A tryptophan in a loop between two helices marked one end of the binding site on this target, a WXG100 family type VII secretion protein. From there the site ran along a largely hydrophobic helical surface bordered by arginines and lysine.

Target sequence: MANRDEIQLNYKKTLRQADELERMAQRMKALAAQAEEGTSSGIRSVWEGECAADYCRKGQRIAMLMRQHSNSLMETAAVLRRAAVNTYRAEMRSLEIAGKRTYRTL

Starting 65-residue minibinder: QSEKSRKKGEEAVEFLFEVADVIQPRVPGSPKYQEALNILRSMRKNKKYSSEDFLRVFDILEELL

Computed backbone of the complex, before any changes:
């Protein structure tokens, strides 16, 4: 049976994993916004010719895909946080019950 | 190639390196991923920014996403 310190450590580790997923999602979202902005106006002001429109189109497509992945990572992080809370509560309740039994058997 | 065009090329290369970095965990060992990195490294090293190279990198990254 895990002790209180182990239960708390595992809970915090799981929350840190969810934080990592959120940071990656936020990074992908920021890159997507950067691609959308750069391919809507900025690059066309300094680049001309046959490839400017293709560059903008490909940048917008990349931004769309990155937003989709960002949303998926955020959803995964939310699920992981809920599971971590539920696991923490269940393990702490089990530890409390086991402590009462140990006290009685002395 | 004007200073504005060169600065935008530099910015585009660094942006695409960041995109590649977020893709990397999903595509370990991909030869196409390495091709994209080599194109980006070449543009950065030589300070030569061509639309053909950018479009090839975009095509690779889109496929891997």
């Amino acid at each position: 049976m895990a002790n209180r310190d182990e239960i708390q450590l595992n809970y915090k580790k799981t929350l840190r994993q969810a934080d990592e997923l959120e940071r990656m999602a936020q990074r992908m979202k920021a890159l997507a916004a950067q691609a959308e902005e750069g391919t809507s106006s900025g690059i066309r002001s300094v680049w001309e010719g046959e490839c400017a429109a293709d560059y903008c189109r490909k940048g917008q497509r990349i931004a769309m895909l990155m937003r989709q992945h960002s949303n998926s990572l955020m959803e995964t992080a939310a699920v992981l946080r809920r599971a971590a809370v539920n696991t923490y509560r269940a393990e702490m309740r089990s530890l409390e019950i086991a402590g009462k039994r140990t006290y009685r058997t002395l | 190639q004007s200073e504005k065009s060169r600065k935008k090329g530099e910015e585009a290369v660094e942006f695409l390196f960041e995109v590649a970095d977020v893709i990397q965990p999903r595509v370990p060992g991909s030869p196409k991923y390495q091709e994209a990195l080599n194109i980006l490294r070449s543009m950065r090293k030589n300070k030569k920014y061509s639309s053909e190279d950018f479009l090839r990198v975009f095509d690779i990254l889109e496929e891997l996403l």

All complexes were modeled, and every binding outcome was a prediction drawn from them, not a measurement. Each design mutated the reference, meaning the best binder so far, and was compared with it.

## Design 1: positions 22 and 58

The binder's valine 22 to tryptophan came with phenylalanine 58 to tyrosine. Val22, in helix 1, had packed against the target's Met24, Arg27, Met28 and Leu31; Phe58, in helix 3, against its Tyr55, Lys58, Gly59 and Ile62. Predicted affinity was far lower. No reliable complex emerged, perhaps because these enclosed positions lacked room for larger groups.

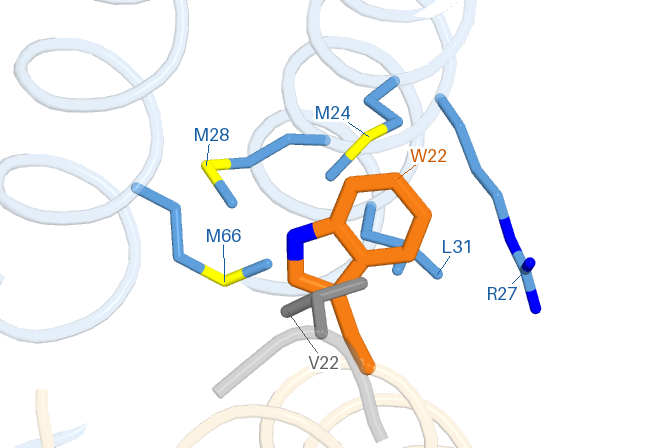
Valine 22 to tryptophan near Met24, Arg27, Met28 and Leu31, with the old side chain gray, the new orange and target residues blue. Each close-up shows one of several predicted models, with close polar atoms joined by dashes; only those that persist from model to model count as bonds in the text.

## Design 2: positions 12, 18 and 26

Helix 1 took alanine 12 to arginine, glutamate 18 to glutamine and arginine 26 to phenylalanine. Glu18 had rested on the target's Leu31, while Ala12 and Arg26 only grazed its Tyr55 and His69, respectively. Computed binding went down sharply. Without a dependable pose, contacts could not explain why.

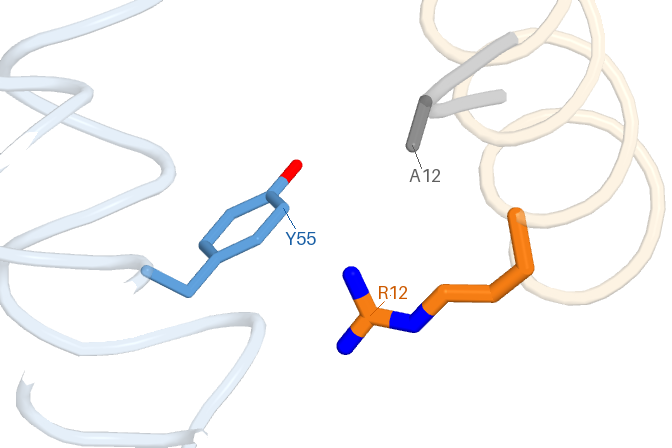
Alanine 12 to arginine, overlaid on the earlier pose, beside the target's Tyr55.

## Design 3: positions 5 and 18

Serine 5 to isoleucine removed a hydrogen-bond partner of the target's Trp47, and glutamate 18 to leucine replaced the acid on its Leu31. The pair was computed to be strongly unfavorable. Placement became uncertain; losing either polar group might have been responsible.

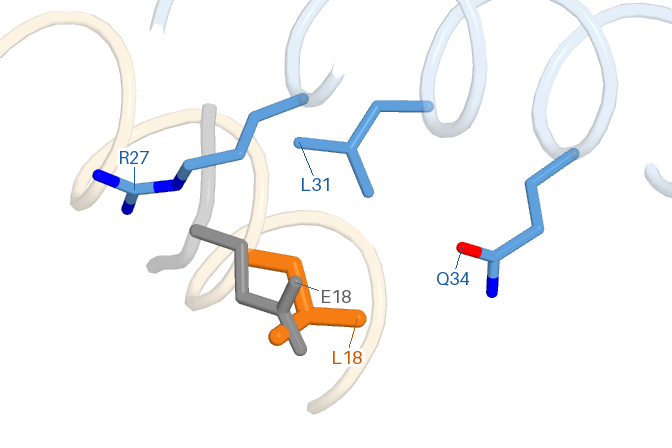
Glutamate 18 to leucine near the target's Arg27, Leu31 and Gln34.

## Design 4: positions 15, 18 and 51

This design combined phenylalanine 15 to asparagine, glutamate 18 to arginine and serine 51 to tryptophan. On the target, Phe15 had covered Leu31, Gln34 and Ala35, Glu18 had met Leu31, and Ser51 had touched Cys51. It scored far below the reference. Trp51 reached the target's Trp47, Cys51, Ala52 and Tyr55, but Asn15 made little contact and the binder's Asp21 lost its salt bridge to the target's Arg27. Lost hydrophobic cover and repulsion between Arg18 and Arg27 were plausible causes.

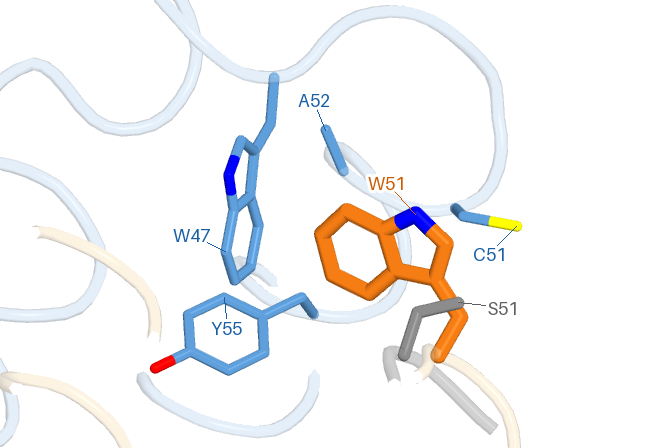
Serine 51 to tryptophan among the target's Trp47, Cys51, Ala52 and Tyr55.

## Design 5: positions 12, 18 and 59

Alanine 12 to isoleucine accompanied glutamate 18 to isoleucine and aspartate 59 to phenylalanine. The old residues had, respectively, brushed the target's Tyr55, contacted its Leu31 and paired with its Lys58. Predicted affinity was much lower, with no trustworthy pose. Removing acids probably suited this positively charged border poorly.

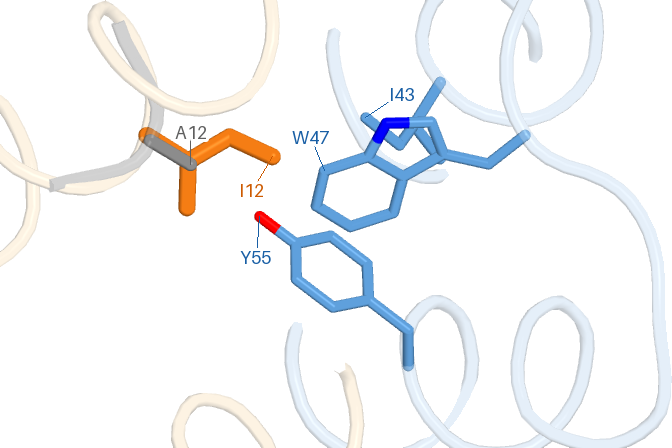
Alanine 12 to isoleucine, overlaid on the earlier pose, near the target's Ile43, Trp47 and Tyr55.

## Design 6: positions 15, 18 and 58

The mutations were phenylalanine 15 to tryptophan, glutamate 18 to aspartate and phenylalanine 58 to methionine. Phe15 and Glu18 had shared the target's Leu31, and Phe58 had spanned its Tyr55 to Ile62. Computed binding went up, and this became the reference.

Trp15 hydrogen-bonded to the target's Leu31 backbone and packed against its Ala35, Thr39 and Ile62. Asp18 formed a salt bridge with the target's Arg27, while Met58 kept most of the old packing. An indole offers both a broad surface and a hydrogen-bond donor, and the shorter acid may have been better placed, but no mutation was tested alone.

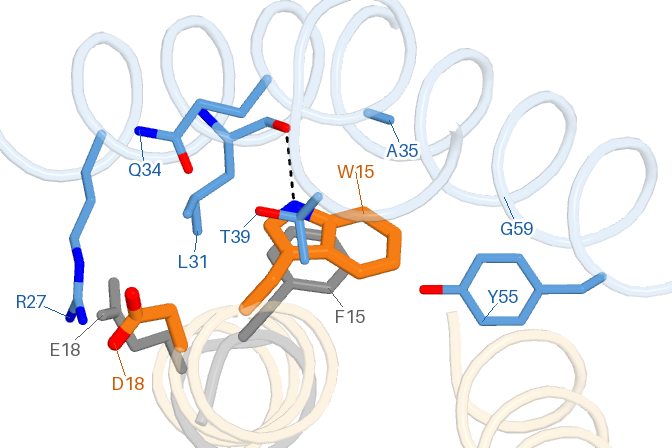
Phenylalanine 15 to tryptophan and glutamate 18 to aspartate near the target's Arg27, Leu31, Ala35 and Thr39.

## Design 7: positions 12 and 15

Alanine 12 to valine altered a marginal contact with the target's Thr39, Ile43 and Tyr55; tryptophan 15 to valine replaced the ring bonded to its Leu31 backbone. The design scored below the reference. Val12 barely reached the target, and Val15 packed only against its Ala35, suggesting that the indole's reach and hydrogen bond mattered.

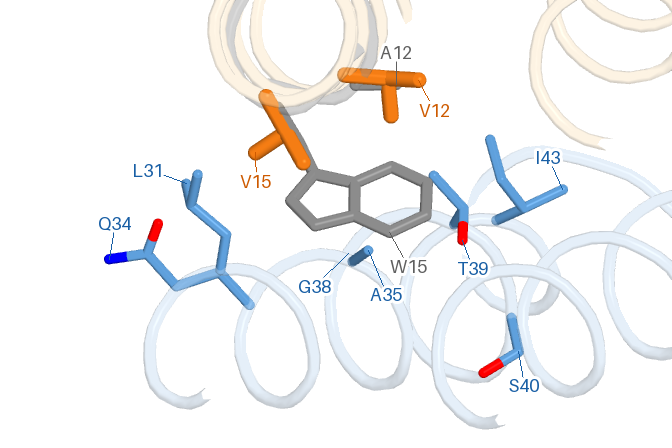
Tryptophan 15 to valine and alanine 12 to valine near the target's Leu31, Ala35, Gly38 and Thr39.

## Design 8: positions 18 and 59

Aspartate 18 to isoleucine and aspartate 59 to isoleucine replaced partners of the target's Arg27 and Lys58. Predicted affinity was far lower. Both salt bridges disappeared, as did the binder's Trp15 hydrogen bond. Its Glu62 paired with the target's Lys58 instead, apparently without compensating.

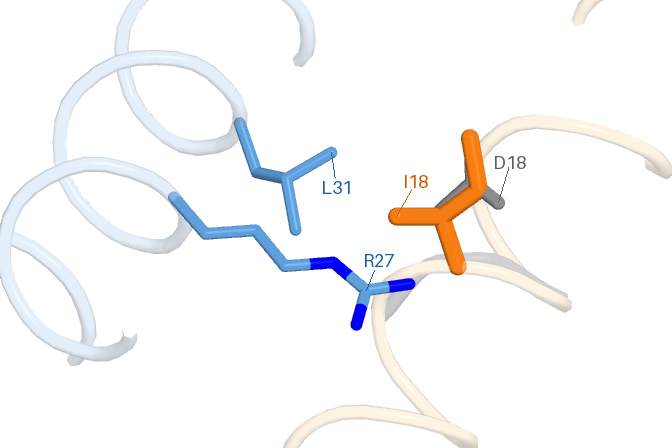
Aspartate 18 to isoleucine beside the target's Arg27 and Leu31.

## Design 9: positions 12 and 61

Alanine 12 to leucine was joined by leucine 61 to tyrosine, in helix 3. Neither original residue had made firm target contact. Computed binding was essentially unchanged, so the reference stayed. Leu12 reached the target's Tyr55 and Tyr61 its Ile62, but the added packing brought no evident benefit.

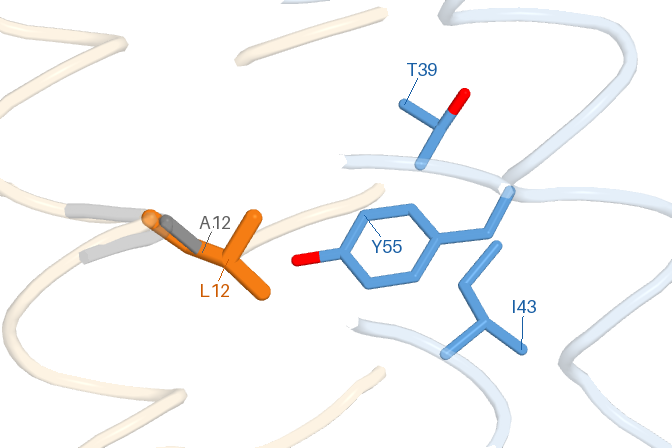
Alanine 12 to leucine near the target's Thr39, Ile43 and Tyr55.

## Design 10: positions 12, 50 and 55

Alanine 12 to valine came with serine 50 to phenylalanine and leucine 55 to tyrosine. Ala12 and the loop residue Ser50 had been marginal contacts, whereas Leu55 lay against the target's Asp54, Tyr55 and Lys58. The design scored level with the reference and was not kept. The new tyrosine preserved that packing and hydrogen-bonded to the target's Cys51 backbone; Phe50 found no steady partner. Val12 met the target's Ile43 and Tyr55, and its tolerance here pointed to position 15 for design 7's loss.

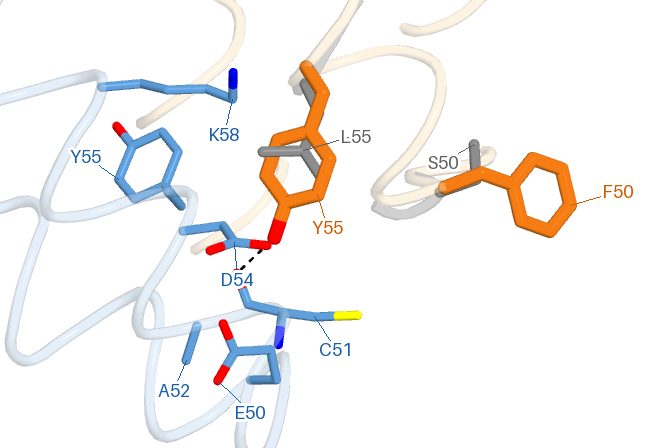
Leucine 55 to tyrosine and serine 50 to phenylalanine near the target's Cys51, Asp54, Tyr55 and Lys58.

## Design 11: positions 21, 26 and 49

This design introduced aspartate 21 to alanine, arginine 26 to alanine and tyrosine 49 to aspartate. Respectively, these residues had salt-bridged the target's Arg27, hydrogen-bonded to its His69 and skimmed its Trp47. Predicted affinity hardly moved, leaving the reference in place. None of the replacements held contact, so those interactions seemed dispensable, perhaps partly because Asp18 remained to partner Arg27.

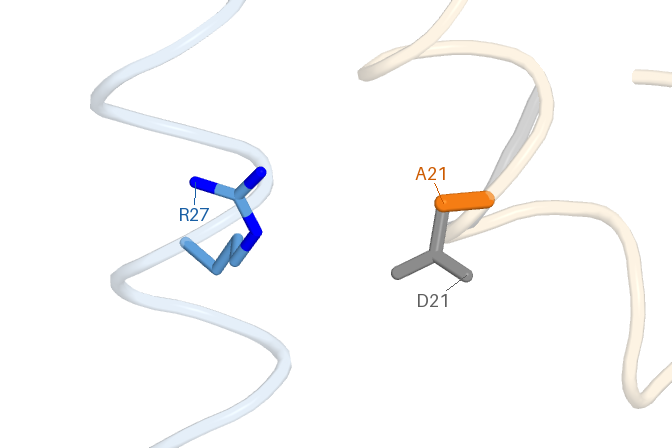
Aspartate 21 to alanine opposite the target's Arg27.

## Design 12: positions 11 and 51

Glutamate 11 to serine was paired with serine 51 to leucine. Glu11 had grazed the target's Thr39, and Ser51 had met its Trp47 and Cys51. The pair was computed to be neutral and was set aside. Ser11 lost contact, while Leu51 traded the target's Cys51 for its Tyr55, possibly an even exchange.

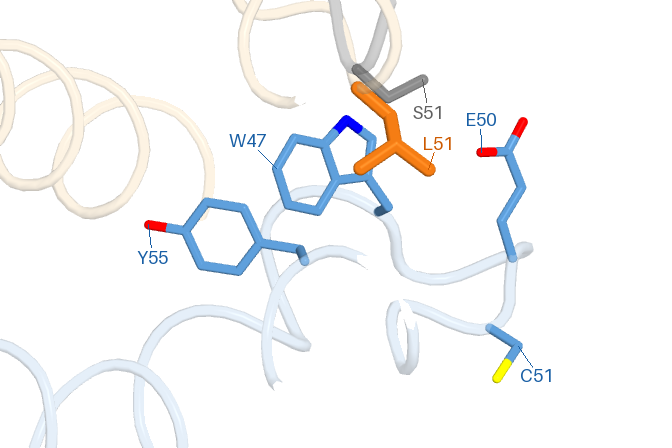
Serine 51 to leucine near the target's Trp47, Cys51 and Tyr55.

## Design 13: positions 26 and 54

Arginine 26 to phenylalanine replaced the partner of the target's His69, and phenylalanine 54 to isoleucine changed a residue against its Trp47 and Tyr55. Predicted affinity was higher, making this the new reference. Phe26 packed against the target's Met24 and Met28, Ile54 retained both aromatic neighbors, and the binder's Ala12 settled against the target's Tyr55. Either methionine burial or a better fit at 54 could have helped. Design 2 had also contained Phe26, so its companion mutations probably caused that loss.

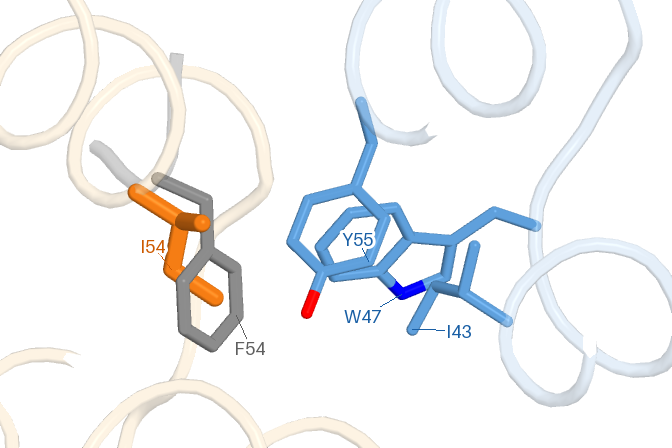
Phenylalanine 54 to isoleucine beside the target's Ile43, Trp47 and Tyr55.

## Design 14: positions 18 and 55

Aspartate 18 to tyrosine and leucine 55 to lysine replaced, respectively, the partner of the target's Arg27 and the cover over its Asp54, Tyr55 and Lys58. Computed binding went down. Tyr18 kept the target's Leu31 but lost the salt bridge, and Lys55 brought positive charge against its Lys58. Either could have been costly.

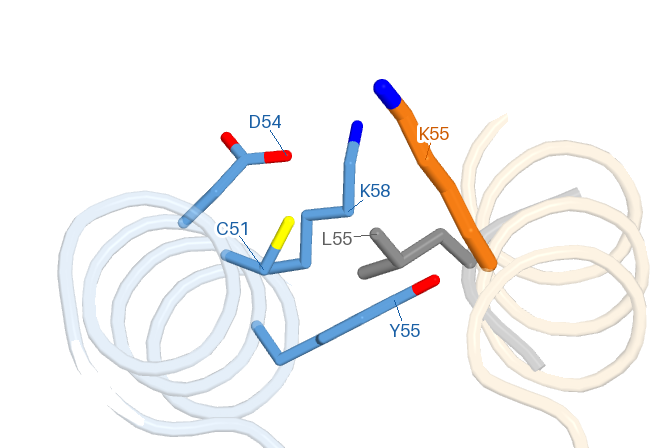
Leucine 55 to lysine near the target's Asp54, Tyr55 and Lys58.

## Design 15: positions 26, 49 and 62

The mutations were phenylalanine 26 to leucine, tyrosine 49 to arginine and glutamate 62 to isoleucine. Phe26 had covered the target's methionines, Tyr49 had brushed its Trp47, and Glu62 had salt-bridged its Arg61. The design scored about even with the reference, which stood. Leu26 made only faint contact and Arg49 none that lasted. The new isoleucine packed against the target's Lys58, Arg61 and Ile62, possibly offsetting the losses.

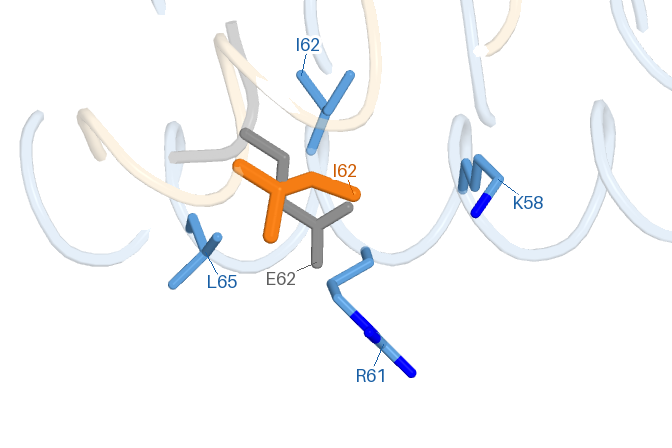
Glutamate 62 to isoleucine among the target's Lys58, Arg61, Ile62 and Leu65.

## Design 16: positions 8, 12 and 65

Lysine 8 to isoleucine came with alanine 12 to glutamate and leucine 65 to alanine. Lys8 had touched the target's Gly42 and Val46, Ala12 its Tyr55, and the binder's terminal leucine its Ile62, Leu65, Met66 and His69. Predicted affinity was similar, and the mutations were not kept. Ile8 and Glu12 both reached the target's Ile43, perhaps balancing Ala65, which retained only the target's Leu65.

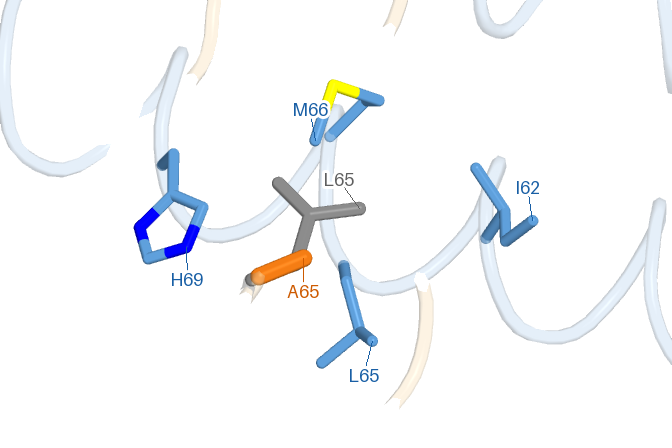
Leucine 65 to alanine near the target's Ile62, Leu65, Met66 and His69.

## What the predictions favored

Design 13 was best overall, carrying Trp15, Asp18, Phe26, Ile54 and Met58. Its modeled interface was confident, and its predicted affinity was far higher than the starting binder's.

Final sequence: QSEKSRKKGEEAVEWLFDVADVIQPFVPGSPKYQEALNILRSMRKNKKYSSEDILRVMDILEELL

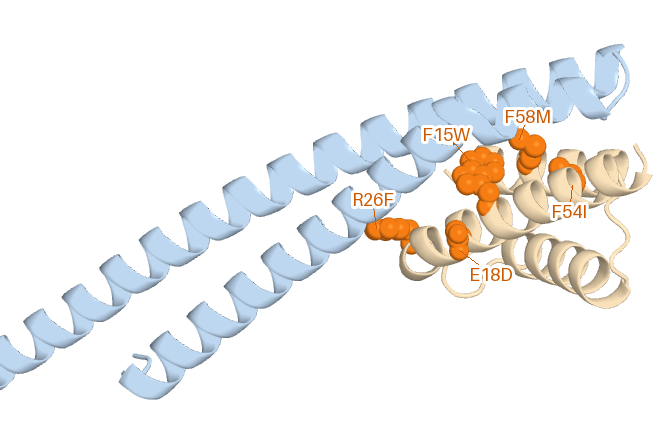
The final complex, with the target pale blue, the binder pale orange and side chains differing from the start as orange spheres.

The predictions favored a large aromatic hydrogen-bond donor at binder position 15, by the target's Leu31 and Ala35, and an acid at 18, facing its Arg27. Every design lacking that acid scored lower, though always alongside other mutations. An acid at 59, opposite the target's Lys58, also seemed worth keeping, but was never removed independently of the one at 18.

The preferred hydrophobic surface had valine at 22 and phenylalanine at 26 by the target's methionines, isoleucine at 54 against its Trp47 and Tyr55, leucine or tyrosine at 55, and methionine at 58. Positions 11, 21, 49, 50 and 61 appeared permissive. The predictions argued against shrinking position 15, enlarging 22 and 58 together, trading the acids at 18 and 59 for hydrophobic groups, or placing positive charge beside the target's Arg27 and Lys58.